A three-helix minibinder against PtsN

The binder covered a surface of PtsN, the PTS IIA-like nitrogen-regulatory protein of Pseudomonadota, where two helices, a strand and a methionine-bearing loop presented hydrophobic side chains among several arginines.

Target sequence: MTLEQLIGPEALAPALRASSKKQLLQELAARAADRFNLDAREVFEALMDRERLGPTAMGRGVAIPHARLKAAPRIMGYFARLEKGVDFDAADGAPVDLVFLLLAPEDAGADHLRALARVSRLLRDEGRCAKLRSTQDANALYAILVETLTTDAA

Starting binder, 73 residues: SNLTIEQHFDAVAEGNAVLIDLIERLRRVGAEREVEALARGFAKLLKRDNGGLRRYLASGERATAEIERRARQ

Computed backbone of the complex, before any changes:
Amino acid sequence: MTLEQLIGPEALAPALRASSKKQLLQELAARAADRFNLDAREVFEALMDRERLGPTAMGRGVAIPHARLKAAPRIMGYFARLEKGVDFDAADGAPVDLVFLLLAPEDAGADHLRALARVSRLLRDEGRCAKLRSTQDANALYAILVETLTTDAA
Amino acid sequence: SNLTIEQHFDAVAEGNAVLIDLIERLRRVGAEREVEALARGFAKLLKRDNGGLRRYLASGERATAEIERRARQ
Repeated sequence: MTLEQLIGPEALAPALRASSKKQLLQELAARAADRFNLDAREVFEALMDRERLGPTAMGRGVAIPHARLKAAPRIMGYFARLEKGVDFDAADGAPVDLVFLLLAPEDAGADHLRALARVSRLLRDEGRCAKLRSTQDANALYAILVETLTTDAA
Repeated sequence: SNLTIEQHFDAVAEGNAVLIDLIERLRRVGAEREVEALARGFAKLLKRDNGGLRRYLASGERATAEIERRARQ
């Protein structure tokens, strides 16, 4: 699965504003639902249910909110760059400003896990995160995301 | 315990993947109490040093498989 199969060039919010984790997840759910023709309430509830089990913040200002939805036709990603960091209960205490939302069908199986691993490797790279933080241009953000489709040198 | 910041990130990423898989499997057999227990332990280890998270989830995998086997009887 390539990152381009996971996220399209229009599934980005280059300068999102939110004041809390709940508001952020609600805004992401609305944007993803609109992009993917899903029910915004169902998306939001699924994300909140997952977040109740433990924060999806990864550290270093990165979060990967993720959920399964019966209505999802395939695994789909939505990326947001926040104008100001939001408290996301990260273990390192860092506010979150880079968010990669993942939605998967209930029958995705191992593909959901592979997508999570793929996005985690992408956003683990501090240099890539610095580039993502350096621009609000949607085309530039997408190029930075997809240029990391090749595996890093061993 | 002694994890670097990068090792912590990796532990959380792996942990999320395993957690999702185990919760789905437990819910399919109606083991909601086990879902709650698994999630509570996961959340506690996320707030600490993630050194024990891999071992915790490996134990959760073994327990989940045992519960699934009994549900098939």

All structures and outcomes here came from computation, and none was measured in the laboratory. At each step, replacements were made in the best design so far, called the reference, and the variant was compared with it.

1. V12L/A13S/A17M, in the binder's first helix, came out behind in the prediction. Val12 had rested against target Met58, while Ala13 grazed target Met58 and Ser120, and Ala17 target Leu113 and Leu116. The variant could not be placed reliably, and no single replacement could be blamed.

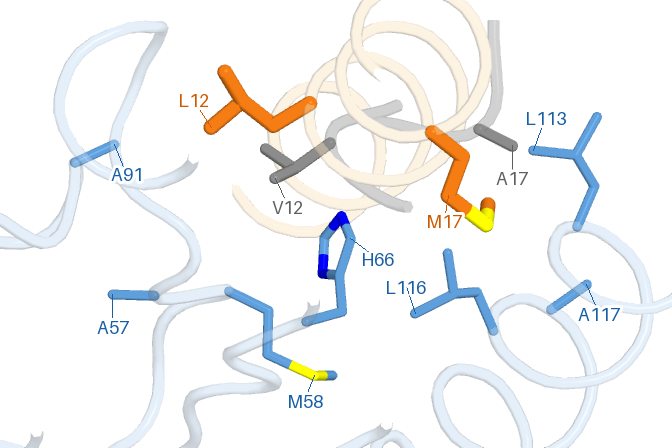
A17M and V12L are shown near target Met58, Leu113 and Leu116, with old side chains gray, new ones orange and target residues blue. Dashes in these pictures mark polar contacts in a single prediction; the text counts only contacts that most of the models share.

2. D10E was predicted to impair binding. Asp10, in the first helix, had formed a salt bridge with target Arg124. Glutamate kept the charge and added a methylene group, but the model gave no dependable contacts to explain the loss.

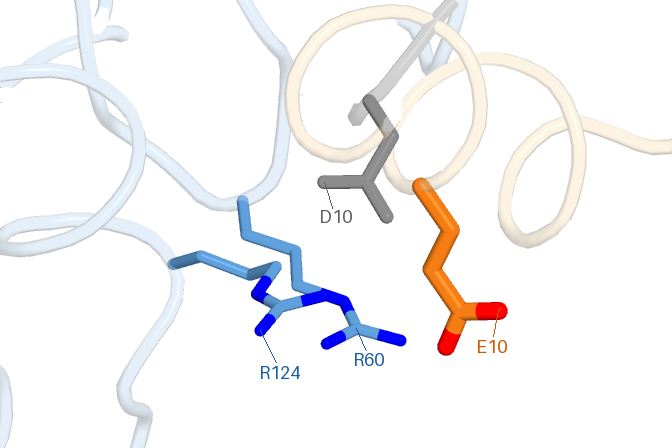
D10E is shown with target Arg60 and Arg124.

3. With E6W/F9R/N16L, predicted affinity fell. Binder Glu6 had paired with target Arg124, Phe9 had nestled among target Met58, Val62 and Leu123, and Asn16 had hydrogen-bonded to target Arg50. The new binding mode was uncertain. Putting charge into a hydrophobic site or losing either polar partner could have been responsible.

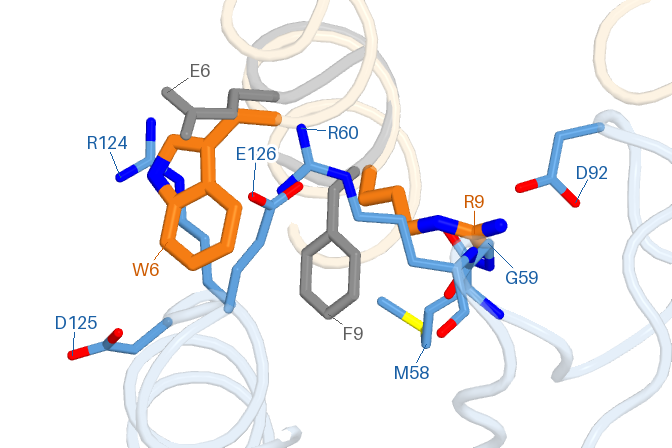
F9R and E6W are laid onto the earlier pose, with target Met58, Arg60 and Arg124.

4. Predicted affinity was lower for D10W. A bulky, neutral indole could not reproduce the salt bridge from binder Asp10 to target Arg124, a plausible cost, although no trustworthy complex emerged.

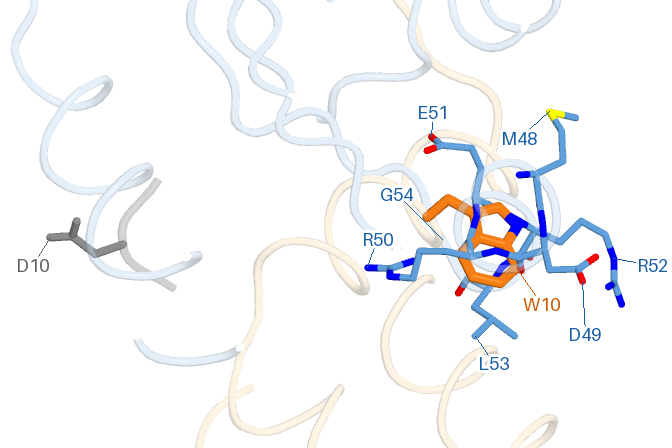
D10W is laid onto the earlier pose, with target Met48 through Gly54 drawn.

5. E6K came out behind in the prediction, leaving the starting design as the reference. The acid that had paired with target Arg124 became a positive side chain. Repulsion was a reasonable inference, but the variant's position on the target remained unresolved.

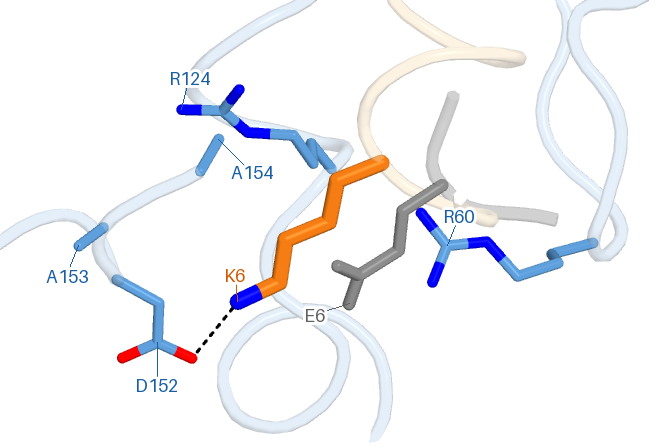
E6K is shown with target Arg60 and Arg124.

6. A43R, in the second helix, was predicted to improve binding and was kept. Ala43 had only brushed target Leu53. Arginine lay against target Leu53 and Gly54 and hydrogen-bonded to the backbone of Arg52, suggesting that its reach was useful even beside a positively charged residue.

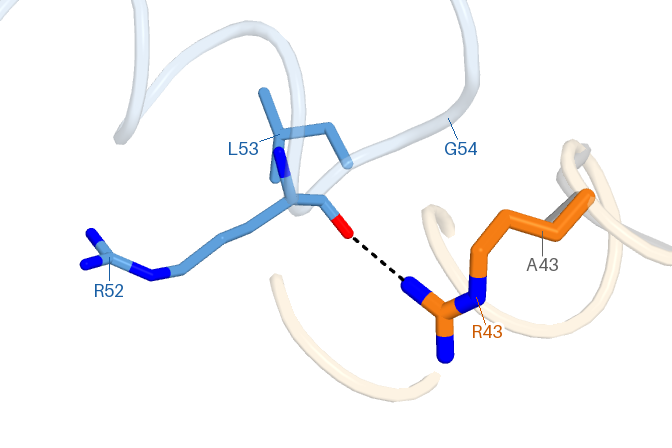
A43R is shown with target Arg52, Leu53 and Gly54.

7. Predicted affinity rose sharply with A17I, which joined the reference. Alanine at this first-helix position had met only target Leu113, whereas isoleucine also reached Leu116 and Ala117. Binder Asp21 gained contact with that same Leu113. The larger, branched side chain probably filled space against a hydrophobic face of the target helix.

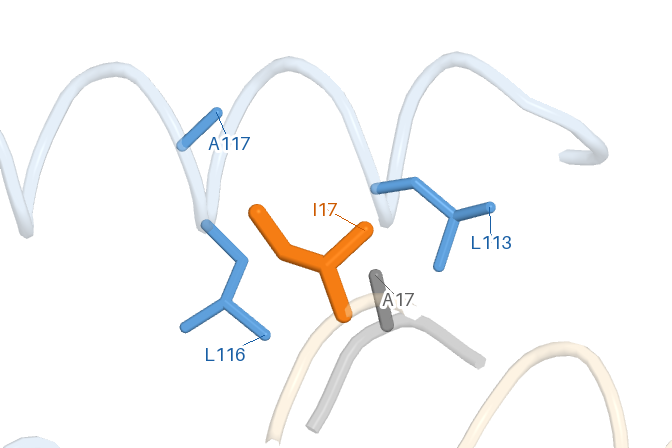
A17I is shown with target Leu113, Leu116 and Ala117.

8. A13M/E24Y/R43Y was predicted to impair binding. Binder Met13 reached target Met58, Ile64 and Leu123, while binder Phe9 lost its contact with Leu123. At position 24, tyrosine traded a salt bridge with target Arg68 for a hydrogen bond to His112. At 43, it hydrogen-bonded to target Arg50 and the Pro55 backbone instead of the Arg52 backbone. The new contacts apparently did not offset the losses, though the three effects could not be separated.

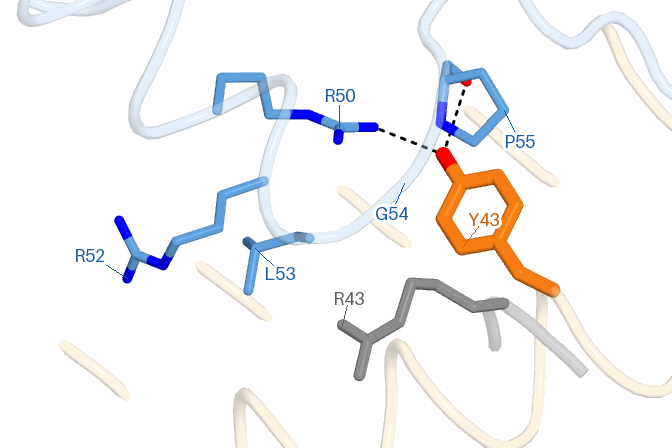
R43Y is shown with target Arg50, Arg52, Leu53 and Pro55.

9. For I20D, predicted affinity was lower. Ile20, in the first helix, had leaned on target His66, His112 and Leu113. Aspartate stayed against Leu113 and hydrogen-bonded to His112 but formed no salt bridge, so it may have been partly buried without a compensating charge.

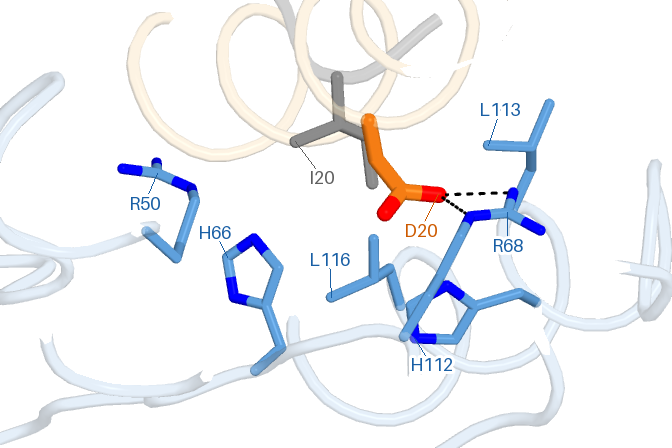
I20D is shown with target His66, His112 and Leu113.

10. L19K came out far behind in the prediction. Leu19, in the first helix, had only skimmed target Arg50 and Leu53, and the variant found no convincing placement. Such light contact did not explain so large a loss. Lysine may have repelled target Arg50 or disturbed the binder's own packing.

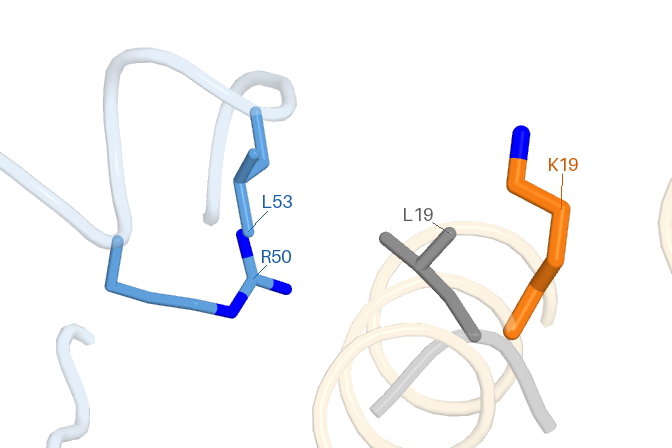
L19K is shown with target Arg50 and Leu53.

11. With A13P, predicted affinity fell steeply. Binder Ala13 had made only glancing contact with target Met58 and Ser120, and the proline variant could not be positioned with confidence. Lacking a backbone amide hydrogen, proline probably distorted the first helix in the middle of the interface.

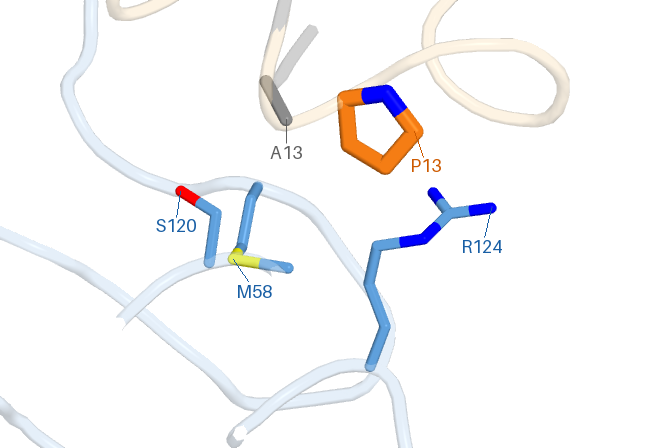
A13P is shown with target Met58, Ser120 and Arg124.

12. N50L, in the third helix, came out ahead in the prediction and was carried forward. Neither side chain touched the target consistently. Elsewhere, binder Glu6, His8 and Asn16 gained contacts with target Arg124, Asp92 and Met58, respectively, while contacts with target His66 were lost. The benefit seemed indirect, perhaps because leucine suits a helix better than asparagine does.

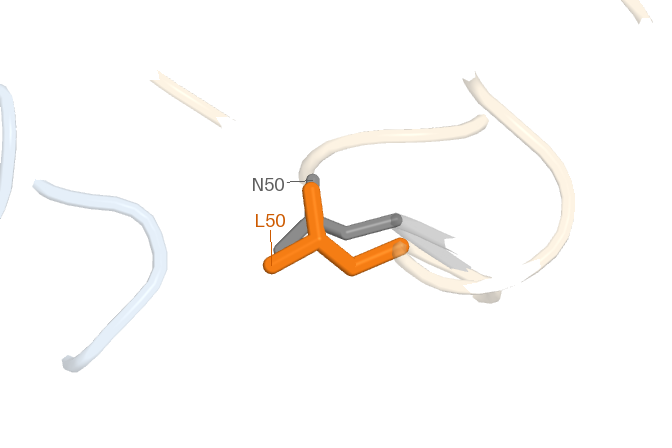
N50L is shown with no target residue close enough to be drawn.

13. Predicted affinity was higher with I5P/I20D/I23V, and all three entered the reference. In the first helix, Pro5 largely let go of target Arg60, and Val23 preserved the contact with target Leu53. Asp20 exchanged isoleucine's packing against target Arg50 and Leu113 for a salt bridge with Arg50 and a hydrogen bond to His66. Unlike in step 9, the acid had a charged partner. That may have helped, but the reference had changed and no replacement could be credited alone.

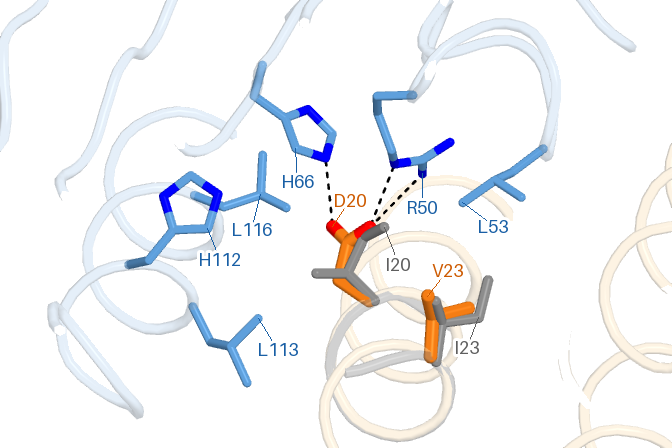
I20D and I23V are shown with target Arg50, Leu53 and His66.

14. D20E left predicted affinity about the same, so Asp20 stayed. The longer acid retained target Arg50 and His66 as partners, added a salt bridge with Arg68 and touched His112 and Leu113. These extra contacts brought no evident advantage.

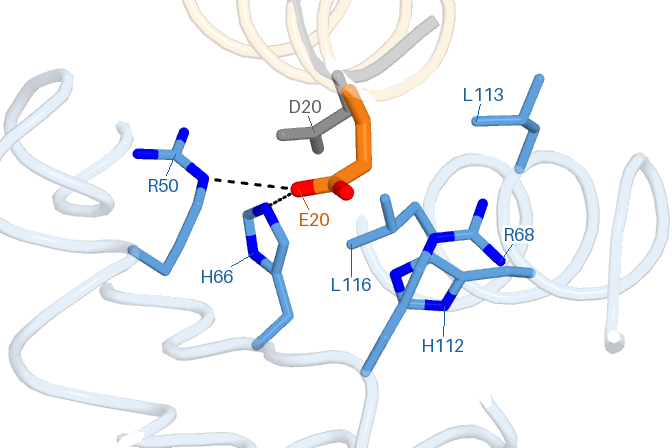
D20E is shown with target Arg50, His66 and Arg68.

15. N16W was predicted to impair binding severely. Binder Asn16 had hydrogen-bonded to target Arg50 beside Met58. Tryptophan spread over the target loop from Gly54 to Thr56 and bonded to the Pro55 backbone instead, while binder Phe9 and Phe42 lost contact with target Gly59 and Gly54, respectively. Its bulk may have unsettled the fit along this loop.

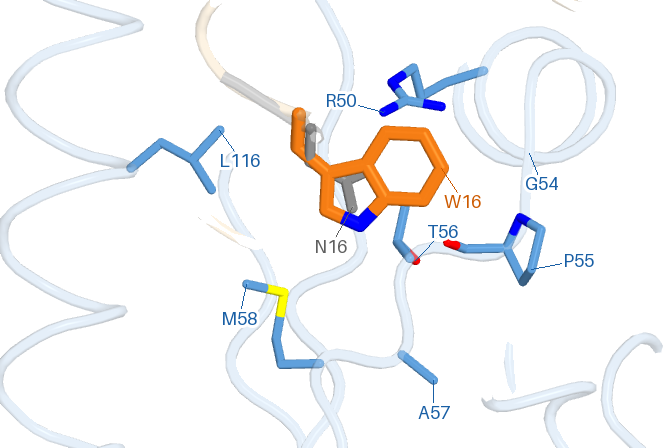
N16W is shown with target Arg50 and Gly54 through Met58.

16. D10E, tried on the current reference, came out about level in the prediction and was not kept. Both acids lay against target Arg124 and formed the salt bridge. The loss in step 2 therefore seemed to depend on the surrounding design.

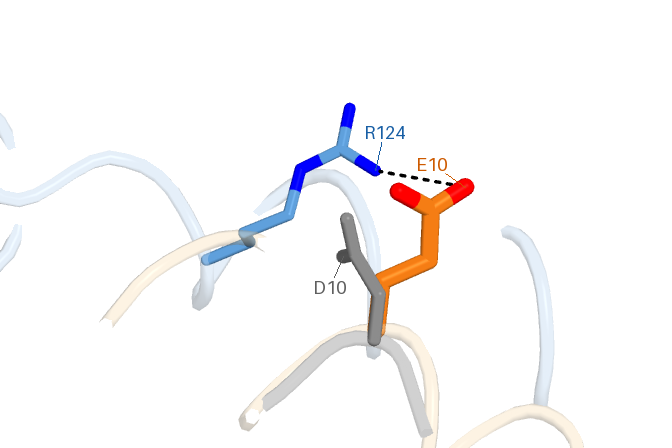
D10E is shown with target Arg124.

17. Predicted affinity was essentially unchanged by F9Y, and Phe9 remained. Tyrosine kept the ring against target Met58 and Val62 and hydrogen-bonded to the backbone of Ser120 and Arg124, but lost contact with Arg60 and Leu123. The gains and losses may have cancelled.

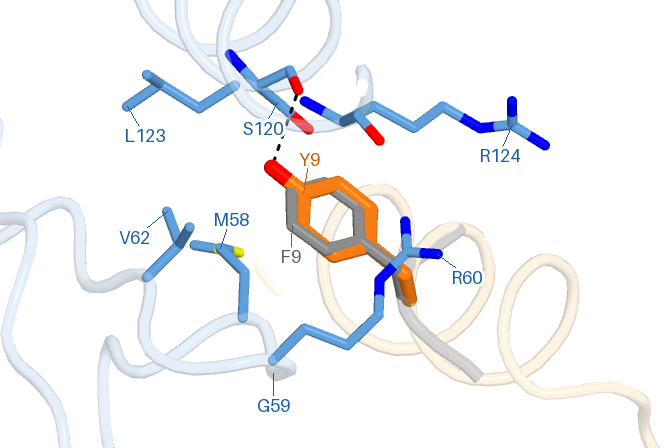
F9Y is shown with target Met58, Val62, Ser120 and Arg124.

The best design carried I5P/A17I/I20D/I23V/A43R/N50L. It came out far ahead of the start in the prediction, with a confidently modelled interface.

Final sequence: SNLTPEQHFDAVAEGNIVLDDLVERLRRVGAEREVEALARGFRKLLKRDLGGLRRYLASGERATAEIERRARQ

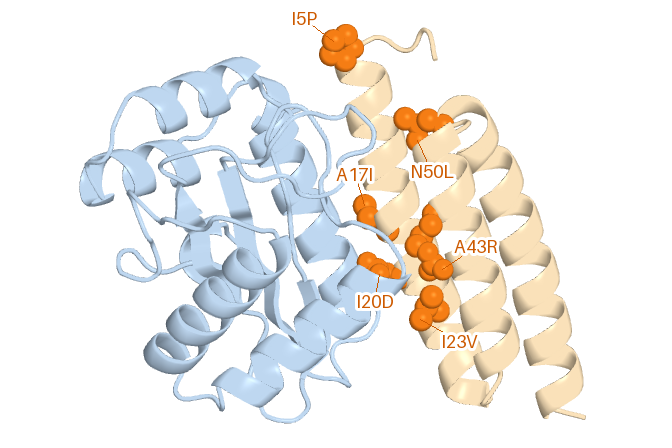
The whole final complex is shown with the target pale blue, the binder pale orange and side chains that differ from the start as orange spheres.

The predictions favored a first helix with hydrophobic anchors: an aromatic ring at position 9 against target Met58 and Val62 and, most clearly, isoleucine at 17 against target Leu116 and Ala117. Around them, the best design matched acids to the target's arginines, with 6 and 10 facing Arg124, 20 facing Arg50 and 24 facing Arg68. In that setting, either acid served at 10 or 20. A compact polar side chain suited position 16, arginine at 43 reached the target backbone, and leucine at binder position 50 helped from outside the interface.

The predictions disfavored proline at 13, lysine at 6 or 19, tryptophan at 10 or 16, and an acid at 20 when it lacked a charged partner. Larger side chains that gained contacts while existing ones were lost brought no predicted benefit.